# Side-chain replacements in an antibody Fv against an HNH endonuclease

Target, an HNH endonuclease: MQEFSHFKLKIDAKPTMFHGKTVRKNLTQSLWLKKIRPQILKENNYTCTICKHHPNEENYKKLHVHEIEEYDFDKGVVKLIGLDLICANCHAFQHFKRSQLVLSTEQLDRLIFHFTKVNDCSIEEYKRYRKELQRSVFEQNIDRIMFQQKSSRTKIDHIRFAILGDIPFKDLVIERLKQKDVYYEYS

Starting Fv, with VH and VL each numbered sequentially: VH: QVQLVQSGAEVKKPGASVKVSCKASGYTETVSFFHWVRQAPGQGLEWMGYIFPNIGLPKYAQNFQDRVTMTRDTSISTAYMELSRLRSDDTAVYYCARTEYDFDEDDAKDYWGQGTTVTVSS VL: DIVMSQSPSSLSASVGDRVTITCKSSQSVFDPFLGRTDLAWYQQKPGKSPKLLIYWASTRASGVPDRFSGSGSGTDFTLTISSLQPEDFATYYCQQSLFLRTFGQGTKLEIK

Predicted structure:
């Protein structure tokens, strides 16, 4: 994966144990849609931070607020590092398994082209990236299984969240996570 | 003003191959799909496949997979369709087309070549 | 493969009539991720290349008169010409573009 550390656009490689576990899913719809999203749109001038696409105003609703995450396998914590604004093309790579299942054959080819243009890479580099990414995700899952065996049992099913980045309405986000008993604070 | 200009009519014998060219001219995106569609006399449209010039292998309709080859030469903005082991029922007009429905834009492209008549007879 | 079945195979109508052509796919052509239906309608006049009328099931292509409309979802689709004109004599094809592409068999529209 070090070969590809310079890629601006990356495919989601969220480890299996953290699938479906996000800060966003623990927030109210009002906090996310009426407070956080409008501020992220304005802060980024309604522009994709990865590929610099700026849609027409009627299409601002197609922009996505994307969570930038890191993972603590030992403690079962998702660390929110920041929020980003990305276009539909860049967002499709954050849900790439679903995108491959539901998008047309032509739309997938166009998406791959978008990836190569954003990252200034060849199709062969894209293919190597995909292969290395799959291997890296597999290795992370093996490490998790071995950790669970050493801690004498039960898979971690109480994933918690830390807020490490500068995000809008951080105090309200933390308050909500505490109300749901899923907040983790690093000392 | 994109124009697609195809190579001229061909007469072939059964068992031969034919290679049809399609040159894009005018304002041309650097990357676009080239589709191939044929129409036998008195019959409907039959999609054969496409090539996306910069990133992928061509994709073919199932009934052409073992006989068709689609290629391109991006330096001259030209796509090619080659059909081998010709039969009399391959007699048709062969069209190239750039037909796209962009999911980021509410827009569509609809450019067709003039068609190339291929006649396969003994 | 996704099979596209059109009905009727041919149709005669008078100028000013409302004409309806149907198309059925063997499976859904809806993309839930994009919220789009990968269904198009083409017009082909004798001796001419096909021309796009409708894409995404209901969106008119540029320069297509308002009398042409598309509707439907999932597997069942309809092309409607609200007031038939003499220049609408043609064959009409539906096409799916979700998995590769497939044309319907065509509907020949003849003007009485």
């Amino acid at each position: 994966m070090q070969e590809f550390s310079h890629f601006k656009l990356k495919i989601d490689a969220k480890p299996t144990m953290f699938h479906g576990k996000t800060v966003r899913k623990n927030l109210t719809q009002s906090l996310w849609l009426k407070k956080i999203r409008p501020q992220i749109l304005k802060e980024n001038n309604y522009t994709c931070t990865i590929c610099k696409h700026h849609p027409n105003e009627e299409n601002y609703k197609k922009l996505h607020v994307h969570e930038i995450e890191e993972y603590d396998f030992d403690k079962g914590v998702v660390k929110l590092i920041g929020l980003d604004l990305i276009c539909a093309n860049c967002h499709a790579f954050q849900h790439f398994k679903r995108s491959q299942l539901v998008l047309s054959t032509e739309q997938l080819d166009r998406l791959i082209f978008h990836f190569t243009k954003v990252n200034d890479c060849s199709i062969e580099e894209y293919k190597r990236y995909r292969k290395e990414l799959q291997r890296s995700v597999f290795e992370q899952n093996i490490d998790r299984i071995m950790f669970q065996q050493k801690s004498s049992r039960t898979k971690i099913d109480h994933i918690r969240f830390a807020i490490l980045g500068d995000i809008p309405f951080k105090d309200l986000v933390i308050e909500r996570l505490k109300q749901k008993d899923v907040y983790y604070e690093y000392s | 003003q994109v124009q697609l200009v195809q190579s001229g009519a061909e007469v072939k014998k059964p068992g031969a191959s034919v290679k049809v060219s399609c040159k894009a001219s005018g304002y041309t995106e650097t990357v676009s799909f080239f589709h191939w569609v044929r129409q036998a006399p008195g019959q409907g449209l039959e999609w054969m496949g496409y090539i996306f010039p910069n990133i992928g292998l061509p994709k073919y309709a199932q009934n052409f997979q073992d006989r068709v080859t689609m290629t391109r030469d991006t330096s001259i903005s030209t796509a090619y369709m080659e059909l081998s082991r010709l039969r009399s029922d391959d007699t048709a007009v062969y069209y190239c087309a750039r037909t796209e429905y962009d999911f980021d834009e509410d827009d569509a492209k609809d450019y067709w070549g003039q068609g190339t008549t291929v006649t396969v007879s003994s | 493969d996704i099979v596209m079945s059109q009905s009727p195979s041919s149709l005669s109508a008078s100028v000013g009539d409302r004409v309806t052509i149907t198309c059925k796919s063997s499976q859904s052509v809806f993309d839930p991720f994009l919220g789009r239906t990968d269904l198009a309608w083409y017009q082909q006049k004798p001796g001419k290349s096909p021309k796009l009328l409708i894409y995404w099931a209901s969106t008119r292509a540029s320069g297509v008169p308002d009398r042409f409309s598309g509707s439907g979802s999932g597997t069942d689709f309809t092309l409607t010409i609200s007031s038939l004109q003499p220049e609408d004599f043609a064959t009409y094809y539906c096409q799916q573009s979700l998995f590769l592409r497939t044309f319907g068999q065509g509907t020949k529209l003849e003007i009485k």

All structures and binding outcomes described here were computed, and none was measured.

## The surface around target T105 and D109

Trial 1 made VH K59L/VL L100Q, and predicted engagement of the target waned sharply. In the parent, here the starting Fv, VH K59 formed a salt bridge with target D109, while VL L100 lay against target T105 and hydrogen-bonded to it through its own backbone. The variant could not be placed reliably on the target. Leucine cannot keep a salt bridge and glutamine makes a nonpolar contact more polar, so either replacement could have been responsible.

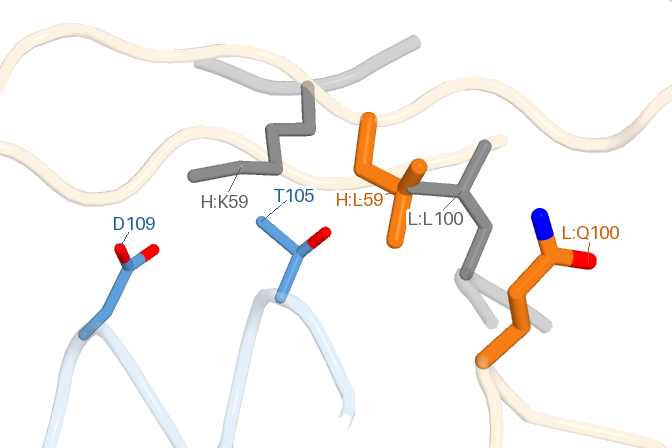
VH K59L/VL L100Q beside target T105 and D109, with old side chains in gray, new ones in orange and target residues in blue. Only one of the repeated predictions is pictured each time, with dashes for its possible hydrogen bonds; the text goes by what most predictions agree on, which may be fewer bonds.

With VH F33R/VL R36K in trial 2, the modelled hold on the target loosened greatly. VH F33 had rested on target E106, D109 and R110, whereas VL R36 had no steady contact. No dependable complex emerged. Arginine might seem suited to the two acidic residues, but it would also bring positive charge near target R110, a possible reason for the loss.

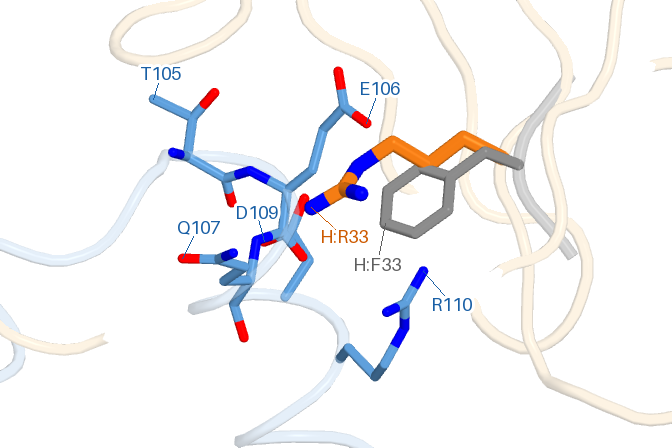
VH F33R, overlaid on the parent's pose, with target T105, E106, Q107, D109 and R110.

Predicted affinity after VH H35Y/VL L100H, trial 3, was much reduced. VH H35 had only grazed target E106, and a larger tyrosine may not have fitted, although no trustworthy pose was available to show this. Both polar replacements of VL L100 had now accompanied large losses, which suggested, without isolating the effect, that leucine suited target T105.

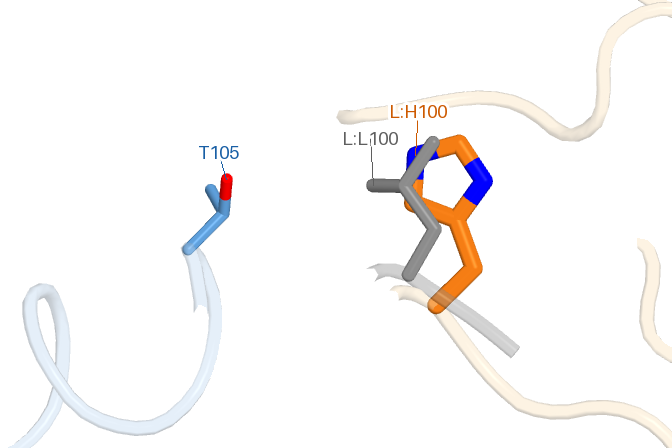
VL L100H beside target T105.

## CDR-L1 and CDR-H3

Trial 4 introduced VL P32L/F33L, and the Fv was expected to bind far worse. In the parent both residues touched target V102, and VL F33 also reached target L103. The variant's binding mode was unresolved. Since leucine is also hydrophobic, the patch may have needed the loop shape set by proline, the flat face of phenylalanine, or both.

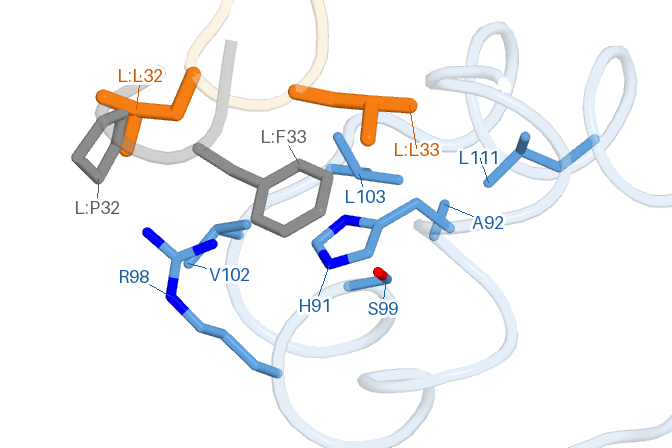
VL P32L/F33L among target residues including H91, A92, S99, V102 and L103.

In trial 5, the predicted interaction of the VH D104F/VL L34F variant gained strength over the parent. VH D104 had scarcely reached target K62. The new phenylalanine lay against target H53, C87 and A88, and its backbone hydrogen-bonded to target N59. VL F34 kept the leucine's contacts with target L103 and Q107 and added A88. Nearby, VH F103 gained a backbone hydrogen bond to target K62, while VL F33 left target V102.

The two rings probably helped by covering surface that the smaller side chains had left open, though their contributions could not be separated. This variant became the parent.

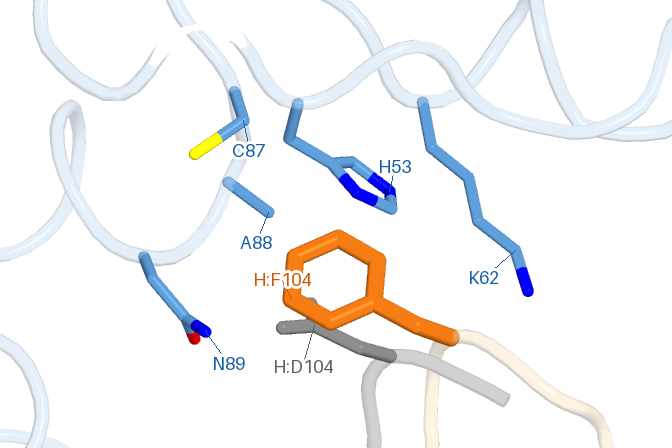
VH D104F with target H53, K62, C87, A88 and N89.

## The VH loops and the target helix from T105 to F113

Trial 6 tested VH F52Y/D106F, and the computed verdict was a large loss. VH F52 had lain across target D109, R110 and F113, and VH D106 had formed a salt bridge with target K62. The variant yielded no credible pose. One replacement removed a charge pair and the other added a hydroxyl to a ring already in contact with the helix, so both were plausible causes.

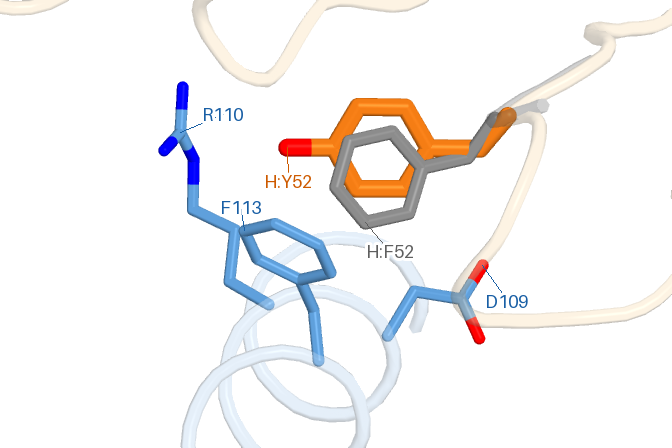
VH F52Y, overlaid on the parent's pose, with target D109, R110 and F113.

In trial 7, predicted engagement by the VH V31I/VL D38A variant fell steeply. VH V31 had touched target F113 and VL D38 had brushed target S104, but neither new residue kept a steady contact. Also lost were the salt bridge from VH E100 to target R110 and the packing of VH Y50 on target D109 and of VL D31 on target L103. The spread of these losses suggested that the loops had shifted.

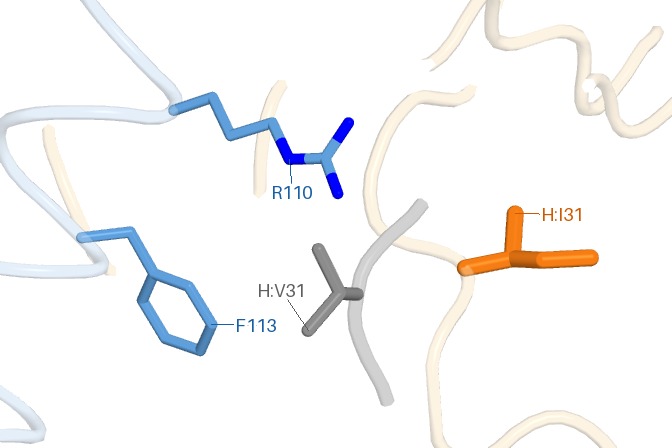
VH V31I beside target R110 and F113.

With VH Y50F/F103Y in trial 8, the modelled hold became far looser. VH Y50 had contacted target E106 and D109, with hydrogen bonds to D109 and the backbone of target T105. VH F103 had sat against target K62 and A88. The variant could not be positioned with confidence. Phenylalanine lacks the hydroxyl needed for those hydrogen bonds, a likely cost, though the added hydroxyl at VH 103 may also have mattered.

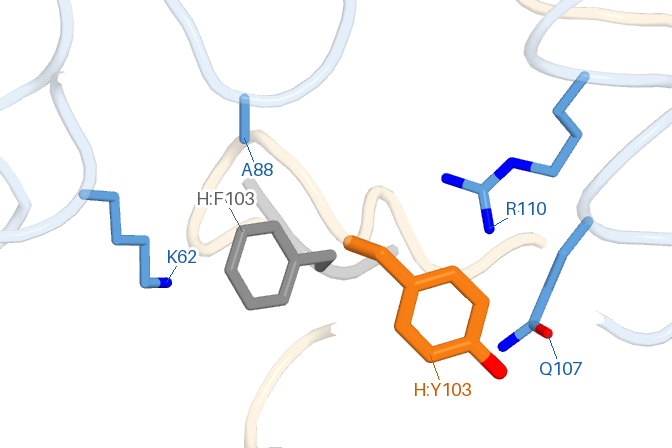
VH F103Y with target K62, A88, Q107 and R110.

After VH V31M/H35Y in trial 9, computed affinity dropped a long way. The parent's contact between VH V31 and target F113 could not be followed, because the new complex was too uncertain. Both larger replacements of that valine had fared badly, consistent with limited room. However, VH H35Y had also appeared in trial 3 and could have explained this loss by itself.

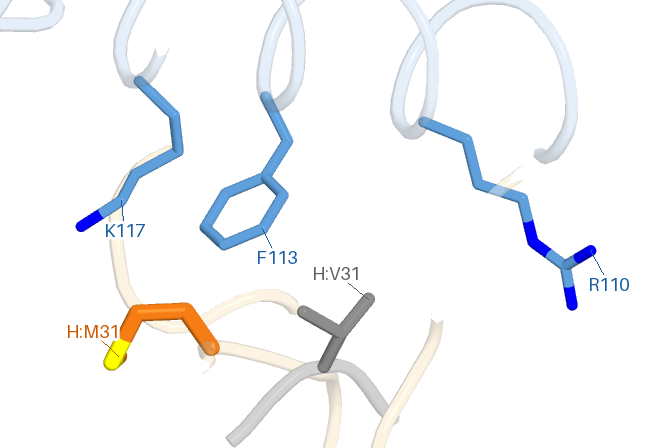
VH V31M with target R110, F113 and K117.

Trial 10 made VH F104L/VL S97R, and the Fv was predicted to bind worse. VH L104 still met target H53, but lost the ring's contacts with target C87 and A88 and the backbone hydrogen bond to target N59. VL R97 only skimmed target S104, much as serine had. Elsewhere, VH Y101 gained contacts with target E106 and R110, while VH Y50 lost its hydrogen bond to target T105 and VH E100 its salt bridge. Leucine appeared too small to span the patch that phenylalanine covered.

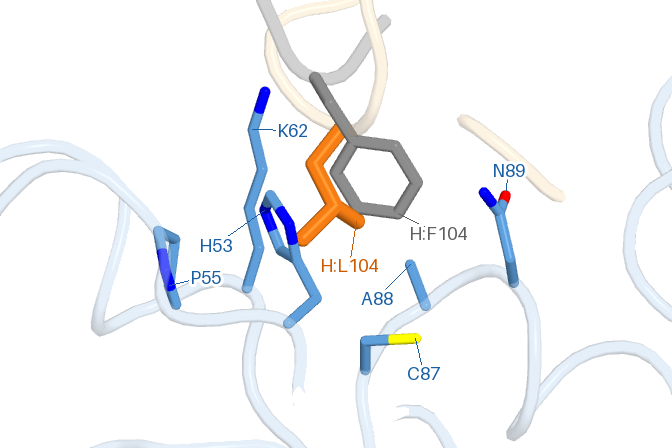
VH F104L with target H53, P55, K62, C87, A88 and N89.

In trial 11, the modelled interaction of the VH Y50S/T99V variant lost much of the parent's strength. VH T99 had been only marginally in contact with target E106, whereas VH Y50 had both packed and hydrogen-bonded at the helix. No reliable pose was found. Serine offers a hydroxyl without the ring, and phenylalanine in trial 8 offered the reverse, so the site plausibly needed both, although neither replacement was tested alone.

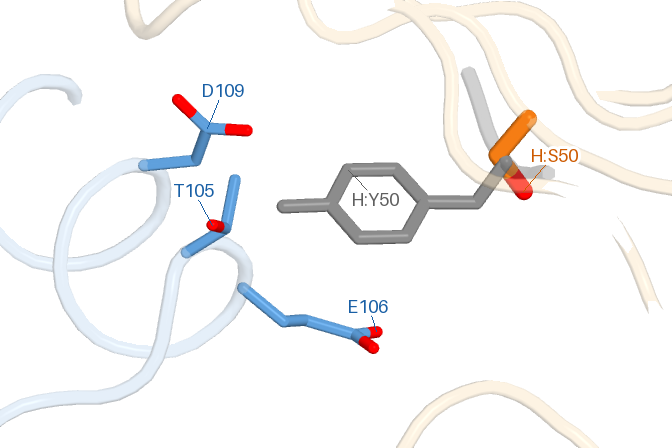
VH Y50S beside target T105, E106 and D109.

## Target N89, the V102 to S104 segment and the adjoining helix

Trial 12 tested VH F103E/VL D31E, and the predicted verdict was a gain. VH E103 gave up the ring's contacts with target K62 and A88, and instead lay against target N89 and hydrogen-bonded to it. VL E31, one methylene longer than aspartate, kept target L103 and also reached V102. VH E105 gained a hydrogen bond to target N59. Meanwhile, VH E100 lost its salt bridge, and VH Y50 traded its hydrogen bond to target T105 for packing there and ceased packing on target D109.

A carboxylate suits the amide of asparagine, and a longer side chain offers more surface to a nonpolar patch, so either replacement could have helped. Both were carried into the new parent.

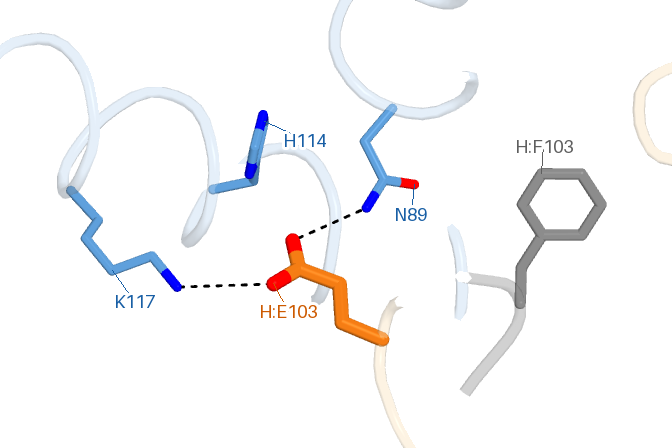
VH F103E with target N89, H114 and K117, the earlier Fv overlaid on the new pose.

In trial 13, computed engagement by the VL E31I/L98V variant waned. VL I31 touched target L103 and S104 but no longer V102. VL V98 kept the backbone-to-backbone hydrogen bond with target T105 but lost the leucine's contact with target S104. Although CDR-H3 gained some contacts, VH D106 lost its salt bridge to target K62, and VL F33 left target H95. Both new side chains were shorter, suggesting that reach mattered more here than hydrophobicity alone.

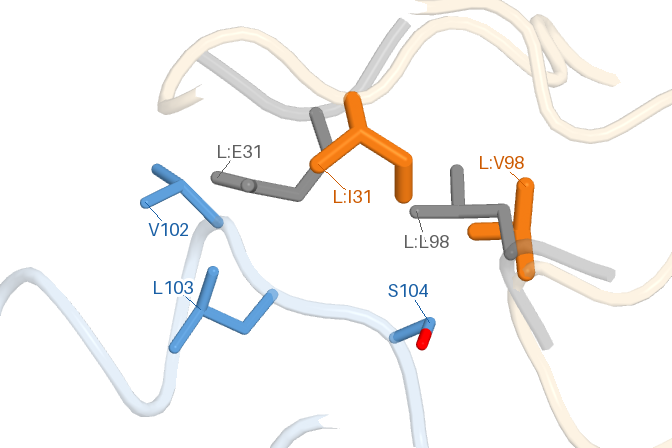
VL E31I/L98V beside target V102, L103 and S104.

With VH F33V/F52K in trial 14, the predicted hold slackened greatly. The parent's two rings had together covered target E106, D109, R110 and F113, and without them no convincing complex was obtained. Lost packing and a lysine placed near target R110 were both reasonable explanations.

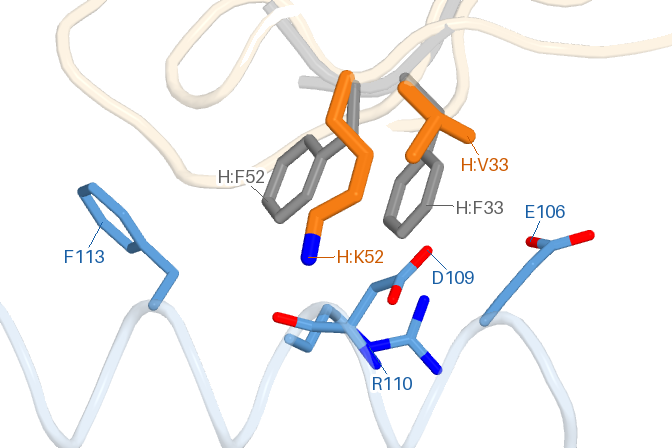
VH F33V/F52K, overlaid on the parent's pose, with target E106, D109, R110 and F113.

Predicted affinity after VH F33E/E103D, trial 15, was about unchanged, and the parent was retained. In place of the ring's packing, VH E33 formed a salt bridge with target R110 but sat near the like charge of target E106. VH D103 left target N89 for a salt bridge with target R110 and hydrogen bonds to target Q107 and, through its own backbone, K62. Gains and costs may have cancelled. A ring at VH 33 was thus dispensable in this combination, where acidic residues paired with target R110.

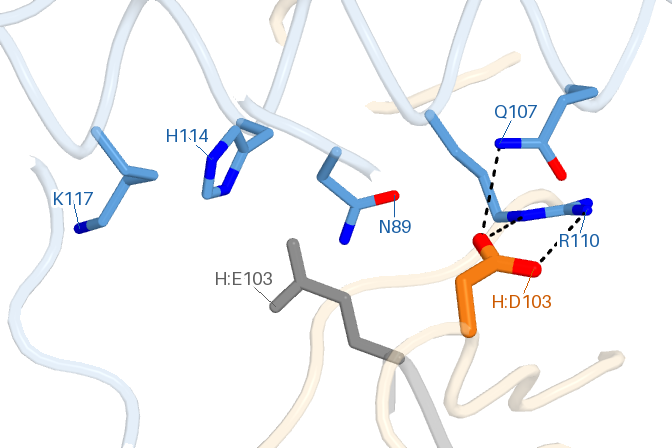
VH E103D with target N89, Q107, R110, H114 and K117.

Trial 16 introduced VH F52N/VL L98F, and the Fv was expected to bind worse. VH N52 hardly reached target D109 and lost the ring's contacts with target R110 and F113. VL F98 kept the leucine's contacts and added target V102 and L103, while VL E31 lost V102. The extra VL packing apparently did not make up for the missing VH ring, though it may have carried a cost of its own.

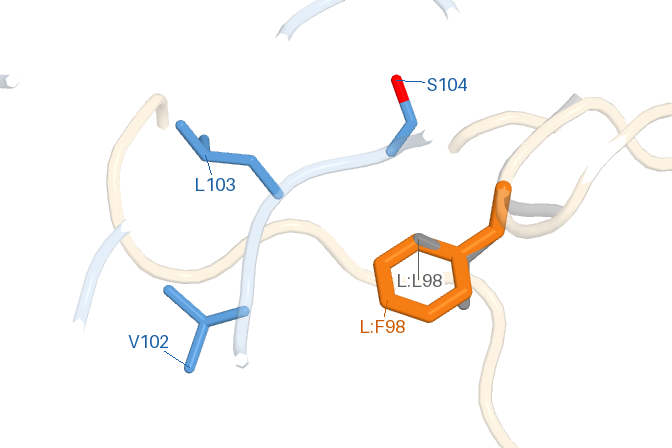
VL L98F beside target V102, L103 and S104.

## The whole interface

The best design came from trial 12 and carried VH F103E/D104F and VL D31E/L34F. It was predicted to bind far better than the starting Fv, with moderate confidence in the modelled interface.

Its sequence: VH: QVQLVQSGAEVKKPGASVKVSCKASGYTETVSFFHWVRQAPGQGLEWMGYIFPNIGLPKYAQNFQDRVTMTRDTSISTAYMELSRLRSDDTAVYYCARTEYDEFEDDAKDYWGQGTTVTVSS VL: DIVMSQSPSSLSASVGDRVTITCKSSQSVFEPFFGRTDLAWYQQKPGKSPKLLIYWASTRASGVPDRFSGSGSGTDFTLTISSLQPEDFATYYCQQSLFLRTFGQGTKLEIK

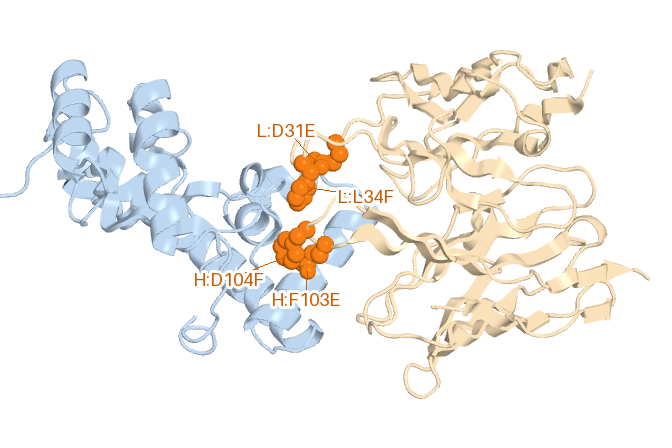
The final complex, with the target in pale blue, the Fv in pale orange and side chains that differ from the start as orange spheres.

Along the target helix from T105 to F113, the predictions favored tyrosine at VH 50, phenylalanine at VH 52 and a compact valine at VH 31. Phenylalanine served at VH 33, with glutamate tolerated alongside VH D103. VH K59 and VL R101 supplied positive partners for target D109 and E106, while VL L98 and L100 anchored target T105 through backbone hydrogen bonds.

Beyond the helix, they favored rings at VH 104, against target H53 and C87, and at VL 33 and 34, around target L103, with VL P32 and E31 beside target V102. Acidic residues at VH 103, 105 and 106 suited target N89, N59 and K62, respectively.

Because replacements always came in pairs, each preference remained an inference. On that evidence, the predictions argued against altering the rings at VH 50 and 52, enlarging VH 31 or 35, making VL 100 polar, removing the salt bridges to target D109 and K62, or placing positive charge at VH 33 or 52 beside target R110.